Designing a minibinder against an ASCH domain protein

The binder covers a surface where strands, a loop and a helical stretch form a patch of aromatic side chains bordered by charged ones. This surface belongs to an ASCH domain-containing protein from Piscirickettsiaceae, and the binder is a helical miniprotein of 67 residues. All structures and binding effects described here are computed predictions, not laboratory measurements.

Target sequence: MKALIIKQPWVDLILSGKKTWEMRSRPTNIRGRIGIIEQGTGLIVGEVKVSYSMPFEANELSSSFYYRNHRIKDIDVLKKYRHAWVFEDAKRYEKPIPYKHPQGAVVWVNIGEPACDSARIKGQQP

Starting binder: QNPEDDQEQLRELIDAMQRIAEKNGVTANFLNPDGSVNYAAVKRVFSKKSPHDRYMLRKLEKLLRRQ

Computed backbone of the complex, before any changes:
């Protein structure tokens, strides 16, 4: 499973379903369920389904319908971040899941099997 | 969502769809005289040719089912 690193307050808006469009500078081909990592916590706090990636011109994003979806008030941000990654079926985890942050990961994290499980490492003993 | 928020979302969506139609030179009215949505008129204008059109139609369908 892949997970996306997101800053508050956007995490809460996404996981409540109030923000269904994550605005990015590039499209995504990722579809299906992804984890949501709250930046700065070391935790996966929920998941969403990625269903669409849609390009826009900045002047298309100002109506109340689009604002309701992207929740970005600063129009200058929307001049650069004009791709909507559309989220559905947001679920907040009751118990957030710790993960190991890979060196250099900024946006996407590959959540593998529990790589912090020292039993797997011991199973490879000489 | 509560029913009043769903009605506001529906109004906002129809307004956005009508602005798109006007920008494209289309004269369709997406509302019936009684204020209900003329879904057939919307479908004639919003084809499934783009991700945006498909998203807008799917969103409209979901909101109408919740009426």
């Amino acid at each position: 499973m892949k997970a996306l690193i997101i800053k508050q307050p956007w995490v809460d808006l996404i996981l409540s379903g109030k923000k269904t469009w994550e605005m990015r500078s590039r499209p995504t081909n990722i579809r299906g369920r992804i984890g949501i990592i709250e930046q700065g916590t070391g935790l996966i706090v929920g998941e969403v389904k990625v269903s669409y990636s849609m390009p826009f011109e900045a002047n298309e994003l100002s109506s109340s319908f689009y604002y309701r979806n992207h929740r970005i008030k600063d129009i200058d941000v929307l001049k650069k971040y004009r791709h909507a990654w559309v989220f559905e079926d947001a679920k907040r985890y009751e118990k957030p899941i710790p993960y190991k942050h890979p060196q250099g990961a900024v946006v996407w994290v590959n959540i593998g099997e529990p790589a912090c499980d020292s039993a797997r490492i011991k199973g490879q003993q000489p | 969502q509560n029913p009043e928020d769903d009605q506001e979302q529906l109004r906002e969506l129809i307004d956005a769809m009508q602005r798109i139609a006007e920008k494209n030179g289309v004269t369709a009215n997406f509302l019936n005289p009684d204020g209900s949505v003329n879904y057939a008129a919307v479908k004639r204008v919003f084809s499934k040719k783009s991700p945006h059109d498909r998203y807008m139609l799917r969103k409209l369908e979901k909101l109408l089912r919740r009426q």

Each trial makes one or two swaps in the incumbent, the best binder so far, and is judged against it.

The first trial is Glu12Val. In the binder's first helix, Glu12 rests against target Ser64 and Phe65 and forms a salt bridge with target Arg68. Predicted binding is far weaker, and the variant cannot be placed reliably on the target. A short, nonpolar valine probably cannot replace a polar side chain that reaches Arg68.

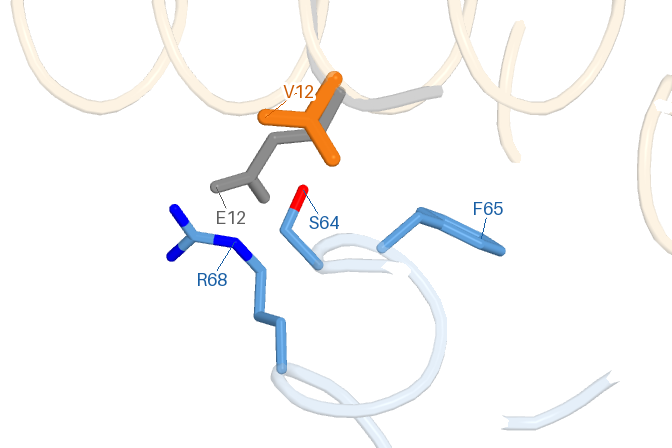
Glu12Val is overlaid on the earlier design's pose, with the old side chain in gray, the new one in orange, and target Ser64, Phe65 and Arg68 in blue. Only one of the repeated predictions is pictured each time, with dashes for its possible hydrogen bonds; the text counts only contacts that most of the models share.

Gln9Ala shortens a nearby side chain that lies against target Arg68. Predicted affinity is lower. No dependable bound arrangement emerges, so it is only an inference that the glutamine helps seat the arginine.

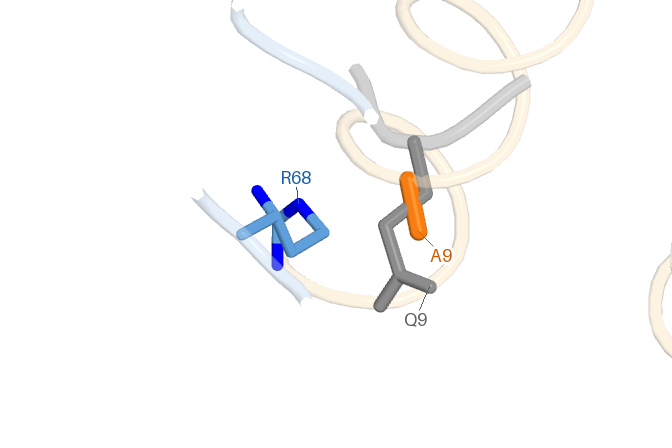
Gln9Ala is shown with target Arg68.

Glu8Ser changes a first-helix residue that only grazes target Arg68. The result is a predicted loss, again with uncertain placement. So faint a contact explains little, though serine removes a negative charge near the arginine and is generally less suited to helices.

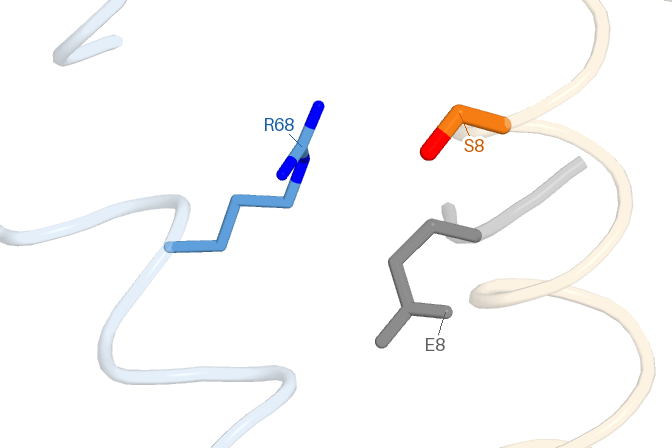
Glu8Ser is shown with target Arg68.

Next comes Lys49Gln+His52Met. Binder Lys49 sits in a loop without lasting target contact, while His52, in the third helix, touches target Phe56 and Tyr66 and hydrogen bonds to the latter. Predicted binding is stronger, and both swaps enter the incumbent. Met52 gives up the hydrogen bond but keeps both rings and adds target Met54, while binder Tyr55 loses touch with target Phe65. A flexible, nonpolar side chain plausibly suits this patch. Gln49 stays clear of the target, but neither swap is tested alone, so the credit cannot be divided.

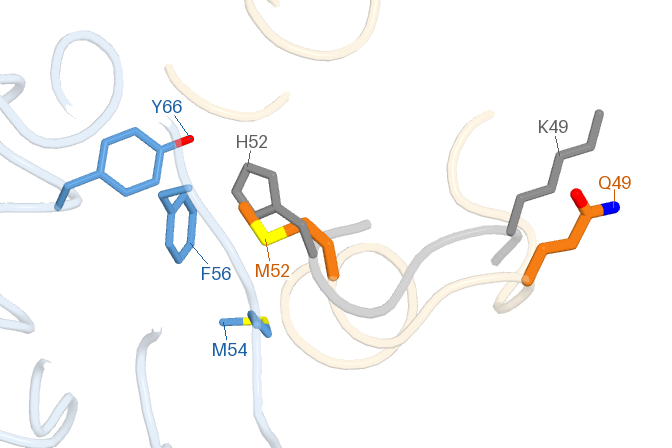
Lys49Gln+His52Met is shown with target Met54, Phe56 and Tyr66.

Glu12Leu returns to the glutamate that meets target Ser64, Phe65 and Arg68. The predicted loss is large, and the binder has no trustworthy placement. Leucine favors helices and is longer than valine, which suggests that their shared problem is the loss of a charged, polar group.

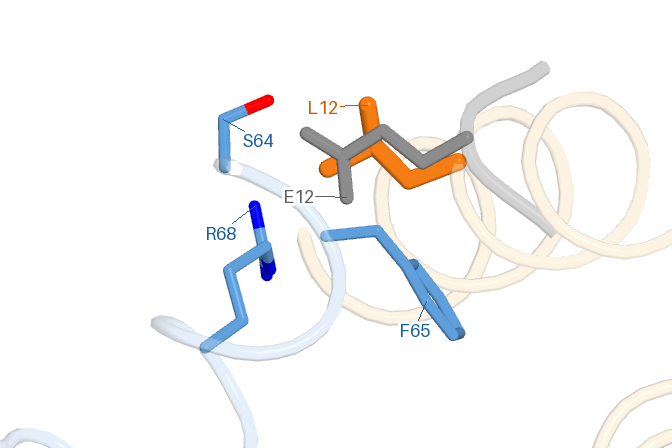
Glu12Leu is shown with target Ser64, Phe65 and Arg68.

Glu12Asp keeps the charge that pairs with target Arg68 but shortens the side chain by a carbon. Predicted affinity is lower. Aspartate retains the salt bridge and still touches target Ser64 and Phe65, so the contacts do not explain the difference. Its shorter reach or poorer fit in a helix may be responsible.

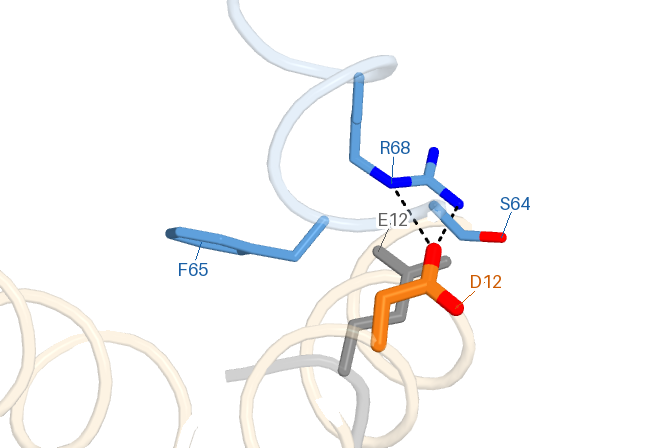
Glu12Asp is shown with target Ser64, Phe65 and Arg68.

Pro51Asp replaces a proline early in the third helix that brushes target Tyr52 and Met54. Predicted binding is much stronger, and this variant becomes the incumbent. Asp51 forms a salt bridge with target Arg31, leans on Tyr52 and hydrogen bonds to the backbone of Ser53. Elsewhere, binder Ala16 reaches target Tyr66, and binder Arg54 reaches target Tyr52. The carboxylate probably anchors this end of the helix through polar partners that proline leaves unused.

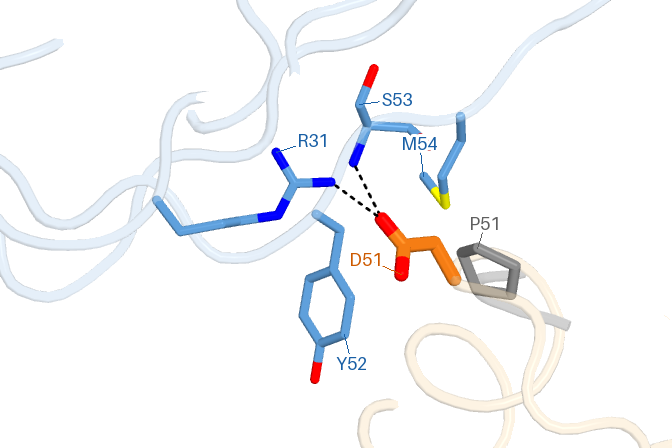
Pro51Asp is shown with target Arg31, Tyr52, Ser53 and Met54.

Met56Phe alters a third-helix residue that rests on target Phe65. Predicted affinity is higher, so the swap is carried forward. The new ring touches both target Phe65 and Tyr66, and likely fills the space beside them better. Binder Met52 adds target Pro55, binder Tyr55 regains target Phe65, and binder Lys62 pairs with target Glu88, although binder Arg54 eases off target Tyr52.

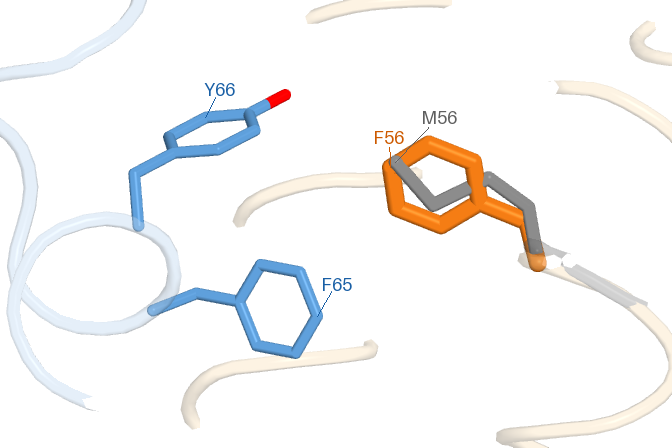
Met56Phe is shown with target Phe65 and Tyr66.

Gln9Lys+Lys23Tyr changes two first-helix residues: Gln9 lies against target Arg68, and Lys23 forms a salt bridge with target Glu60 in the incumbent. Predicted binding is far weaker, with no reliable model of the complex. Lysine may repel Arg68, and tyrosine cannot make the salt bridge, so either swap or both could be at fault.

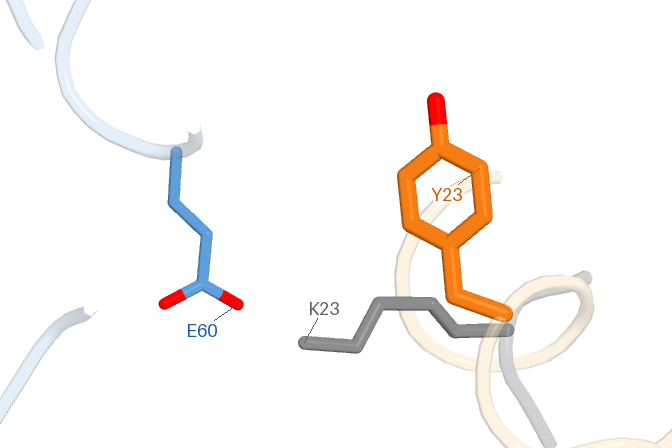
Lys23Tyr is overlaid on the earlier design's pose beside target Glu60.

Lys23Arg+Asn24Lys changes the same partner of target Glu60, along with a neighbor that has no persistent target contact. This brings a predicted loss. Arg23 keeps the bridge and lies against target Glu57 and Glu60, and binder Phe56 meets the target's own Phe56. However, binder Gln9 leaves target Arg68, and binder Glu12 lifts off target Ser64 and Phe65. Contacts gained at one end of the helix may come at the expense of those farther back.

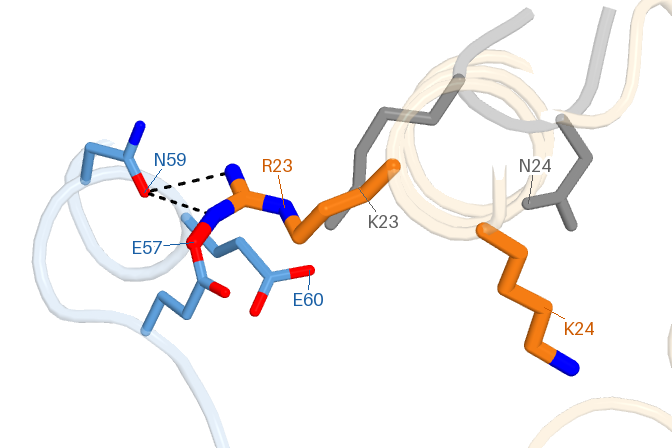
Lys23Arg+Asn24Lys is shown with target Glu57, Asn59 and Glu60.

Glu12Arg reverses the charge of the residue touching target Ser64, Phe65 and Arg68. Predicted affinity is lower. Arg12 still meets Phe65 but puts a positive charge beside Arg68, which loses its contacts with binder Asp5 and Gln9. Repulsion is a likely cause. The penalty is milder than those of valine and leucine in earlier incumbents, perhaps because a long polar side chain is better tolerated here.

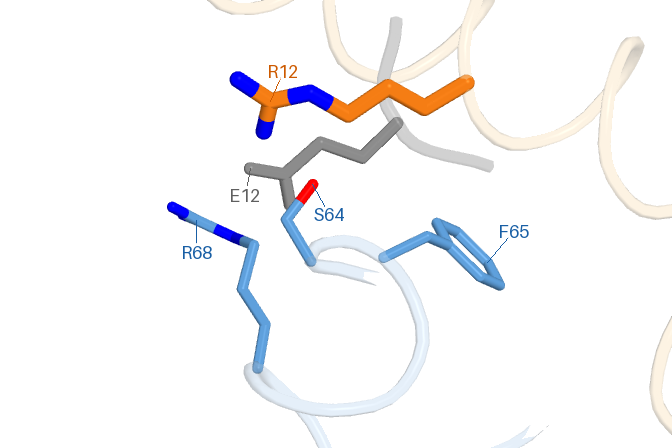
Glu12Arg is shown with target Ser64, Phe65 and Arg68.

Ile20Trp enlarges a first-helix residue that just reaches target Tyr66. A large predicted loss follows. Tryptophan only skims target Pro55 and Glu60, and binder Met52 loses its contact with Pro55. These modest changes do not account for the size of the effect, though the bulky ring may disturb how the helices sit.

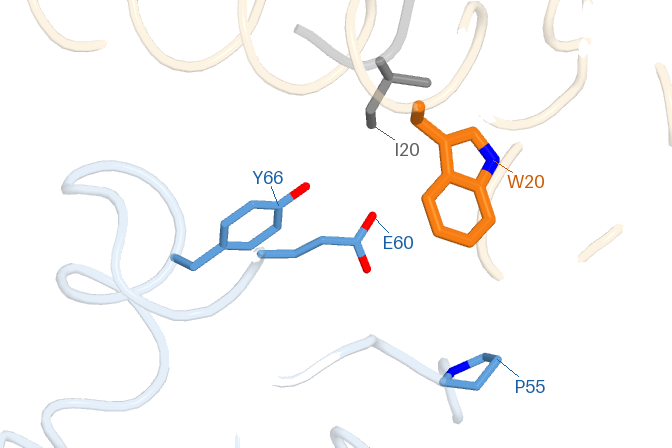
Ile20Trp is shown with target Pro55, Glu60 and Tyr66.

In Leu13Arg+Arg54Lys, the first-helix leucine sits against target Phe65, while the third-helix arginine lightly contacts target Tyr52. Predicted affinity is much lower, and the binder's placement becomes uncertain. Forcing a charge into a nonpolar contact is the more obvious suspect, but the trial does not separate the swaps.

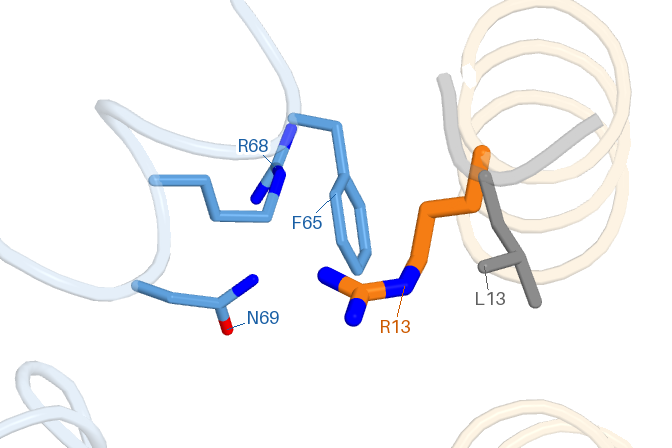
Leu13Arg is overlaid on the earlier design's pose with target Phe65, Arg68 and Asn69.

Asp5Glu+Asp51Arg changes two acidic residues. Asp5, in the first helix, pairs with target Arg68, and Asp51 engages target Arg31, Tyr52 and Ser53. Predicted binding is much weaker. Glu5 keeps its salt bridge, whereas Arg51 retains only the Tyr52 contact and brings a like charge close to Arg31. Binder Ala16, Met52 and Tyr55 also lose some packing. The charge reversal is the likelier cause, although it is not tested alone.

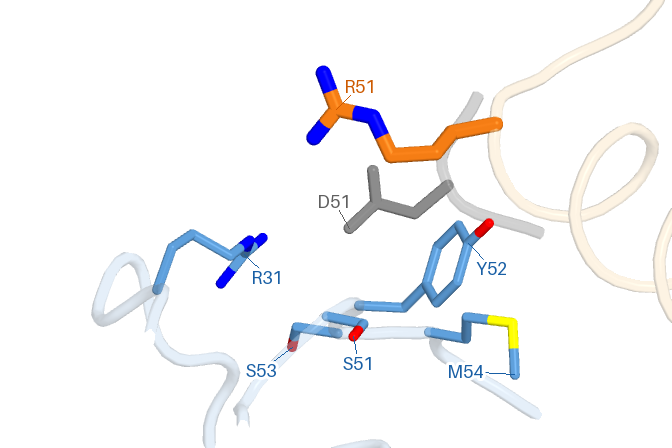
Asp51Arg is shown with target Arg31, Ser51, Tyr52, Ser53 and Met54.

Glu8Tyr+Arg19Met alters two first-helix residues at the fringe, which graze target Arg68 and Ser63 respectively. The outcome is a predicted loss. Tyr8 only brushes target Ser64 and Arg68, and Met19 finds no lasting partner. Despite some added packing elsewhere, the salt bridges from binder Asp5 to target Arg68 and from binder Lys62 to target Glu88 disappear, which may contribute.

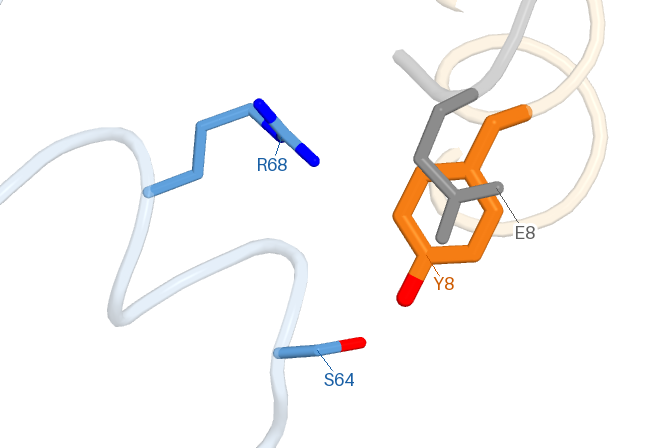
Glu8Tyr is shown with target Ser64 and Arg68.

Asp5Ile removes one of the charges paired with target Arg68. Predicted affinity is essentially unchanged, and the incumbent stays. Ile5 does not engage the target, and binder Gln9 and Glu12 lose packing, while binder Lys23, Arg54 and Phe56 gain some. The Asp5 bridge seems dispensable, or else these gains offset its removal.

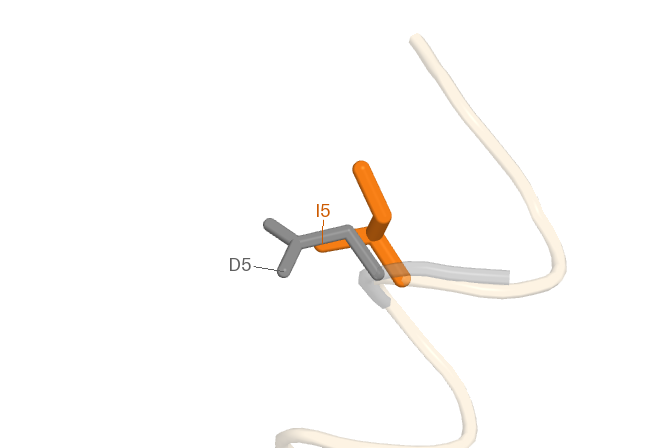
Asp5Ile is shown with the old binder overlaid on the new pose and no target residue near enough to draw.

Asp51Leu puts a nonpolar side chain of similar size where aspartate meets target Arg31, Tyr52 and Ser53. The predicted loss is large. Leucine still rests on Tyr52 but makes neither the salt bridge nor the backbone hydrogen bond. Taken with proline and arginine at this position, the result suggests that those polar interactions are what count.

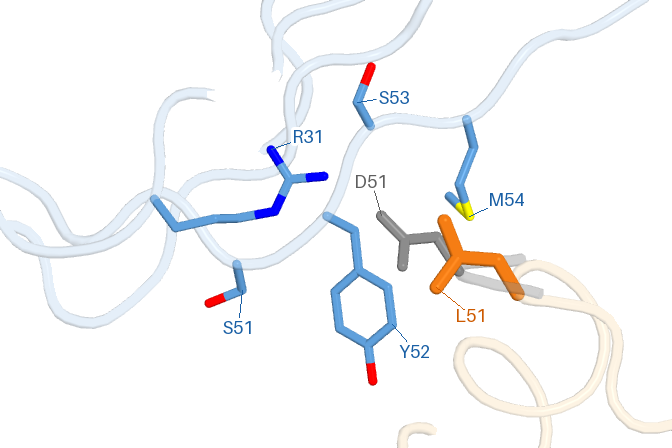
Asp51Leu is shown with target Arg31, Ser51, Tyr52, Ser53 and Met54.

Arg19Ala trims the side chain that skims target Ser63. Predicted binding is about the same, and the swap is not kept. Ala19 stays clear of the target, and contacts elsewhere are both gained and lost, so the arginine appears to contribute little. Binder Lys62 loses its bridge to target Glu88 here too, suggesting that this bridge is not essential.

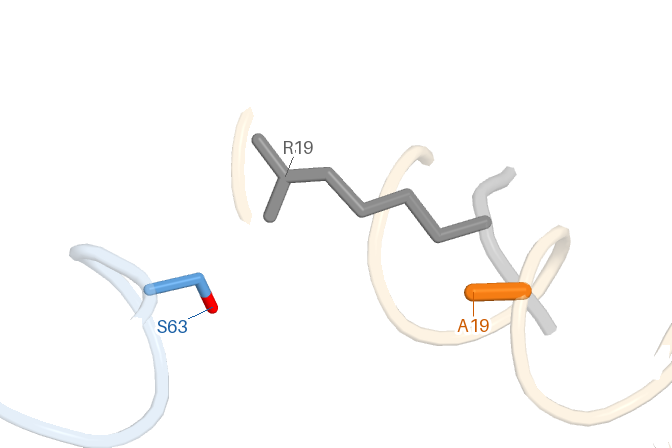
Arg19Ala is shown with target Ser63.

The best design overall is Lys49Gln+Pro51Asp+His52Met+Met56Phe. Its predicted binding is far stronger than that of the starting binder, and its interface is modelled with confidence.

Final binder: QNPEDDQEQLRELIDAMQRIAEKNGVTANFLNPDGSVNYAAVKRVFSKQSDMDRYFLRKLEKLLRRQ

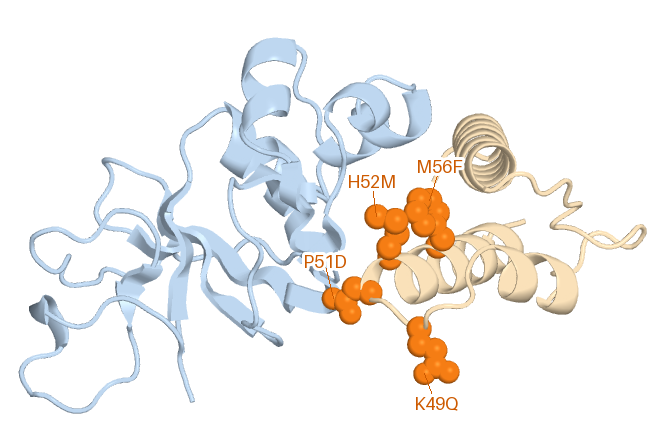
The final complex is shown with the target in pale blue, the binder in pale orange, and side chains that differ from the start as orange spheres.

Against this target, the predictions favor a nonpolar center with matched charges around it. Binder Leu13, Ala16 and Phe56 cover target Phe65, and the latter two also reach Tyr66, with an aromatic ring preferred to methionine at binder position 56. Binder Met52, adopted together with Gln49, lies on target Met54, Pro55 and Phe56. Binder Tyr55, which is never varied, hydrogen bonds to target Trp21 and also contacts Tyr52, Met54, Phe65 and Val86.

At the rim, the clearest preferences are aspartate at binder position 51, facing target Arg31 and the Ser53 backbone, and glutamate at position 12, facing target Arg68. The predictions also favor keeping binder Glu8, Gln9 and Ile20, and less certainly Lys23 opposite target Glu60, while positions 5 and 19 look more tolerant. They argue against nonpolar side chains at binder positions 12 and 51, positive charges beside the target's arginines, tryptophan's bulk at position 20, and probably a charge at position 13.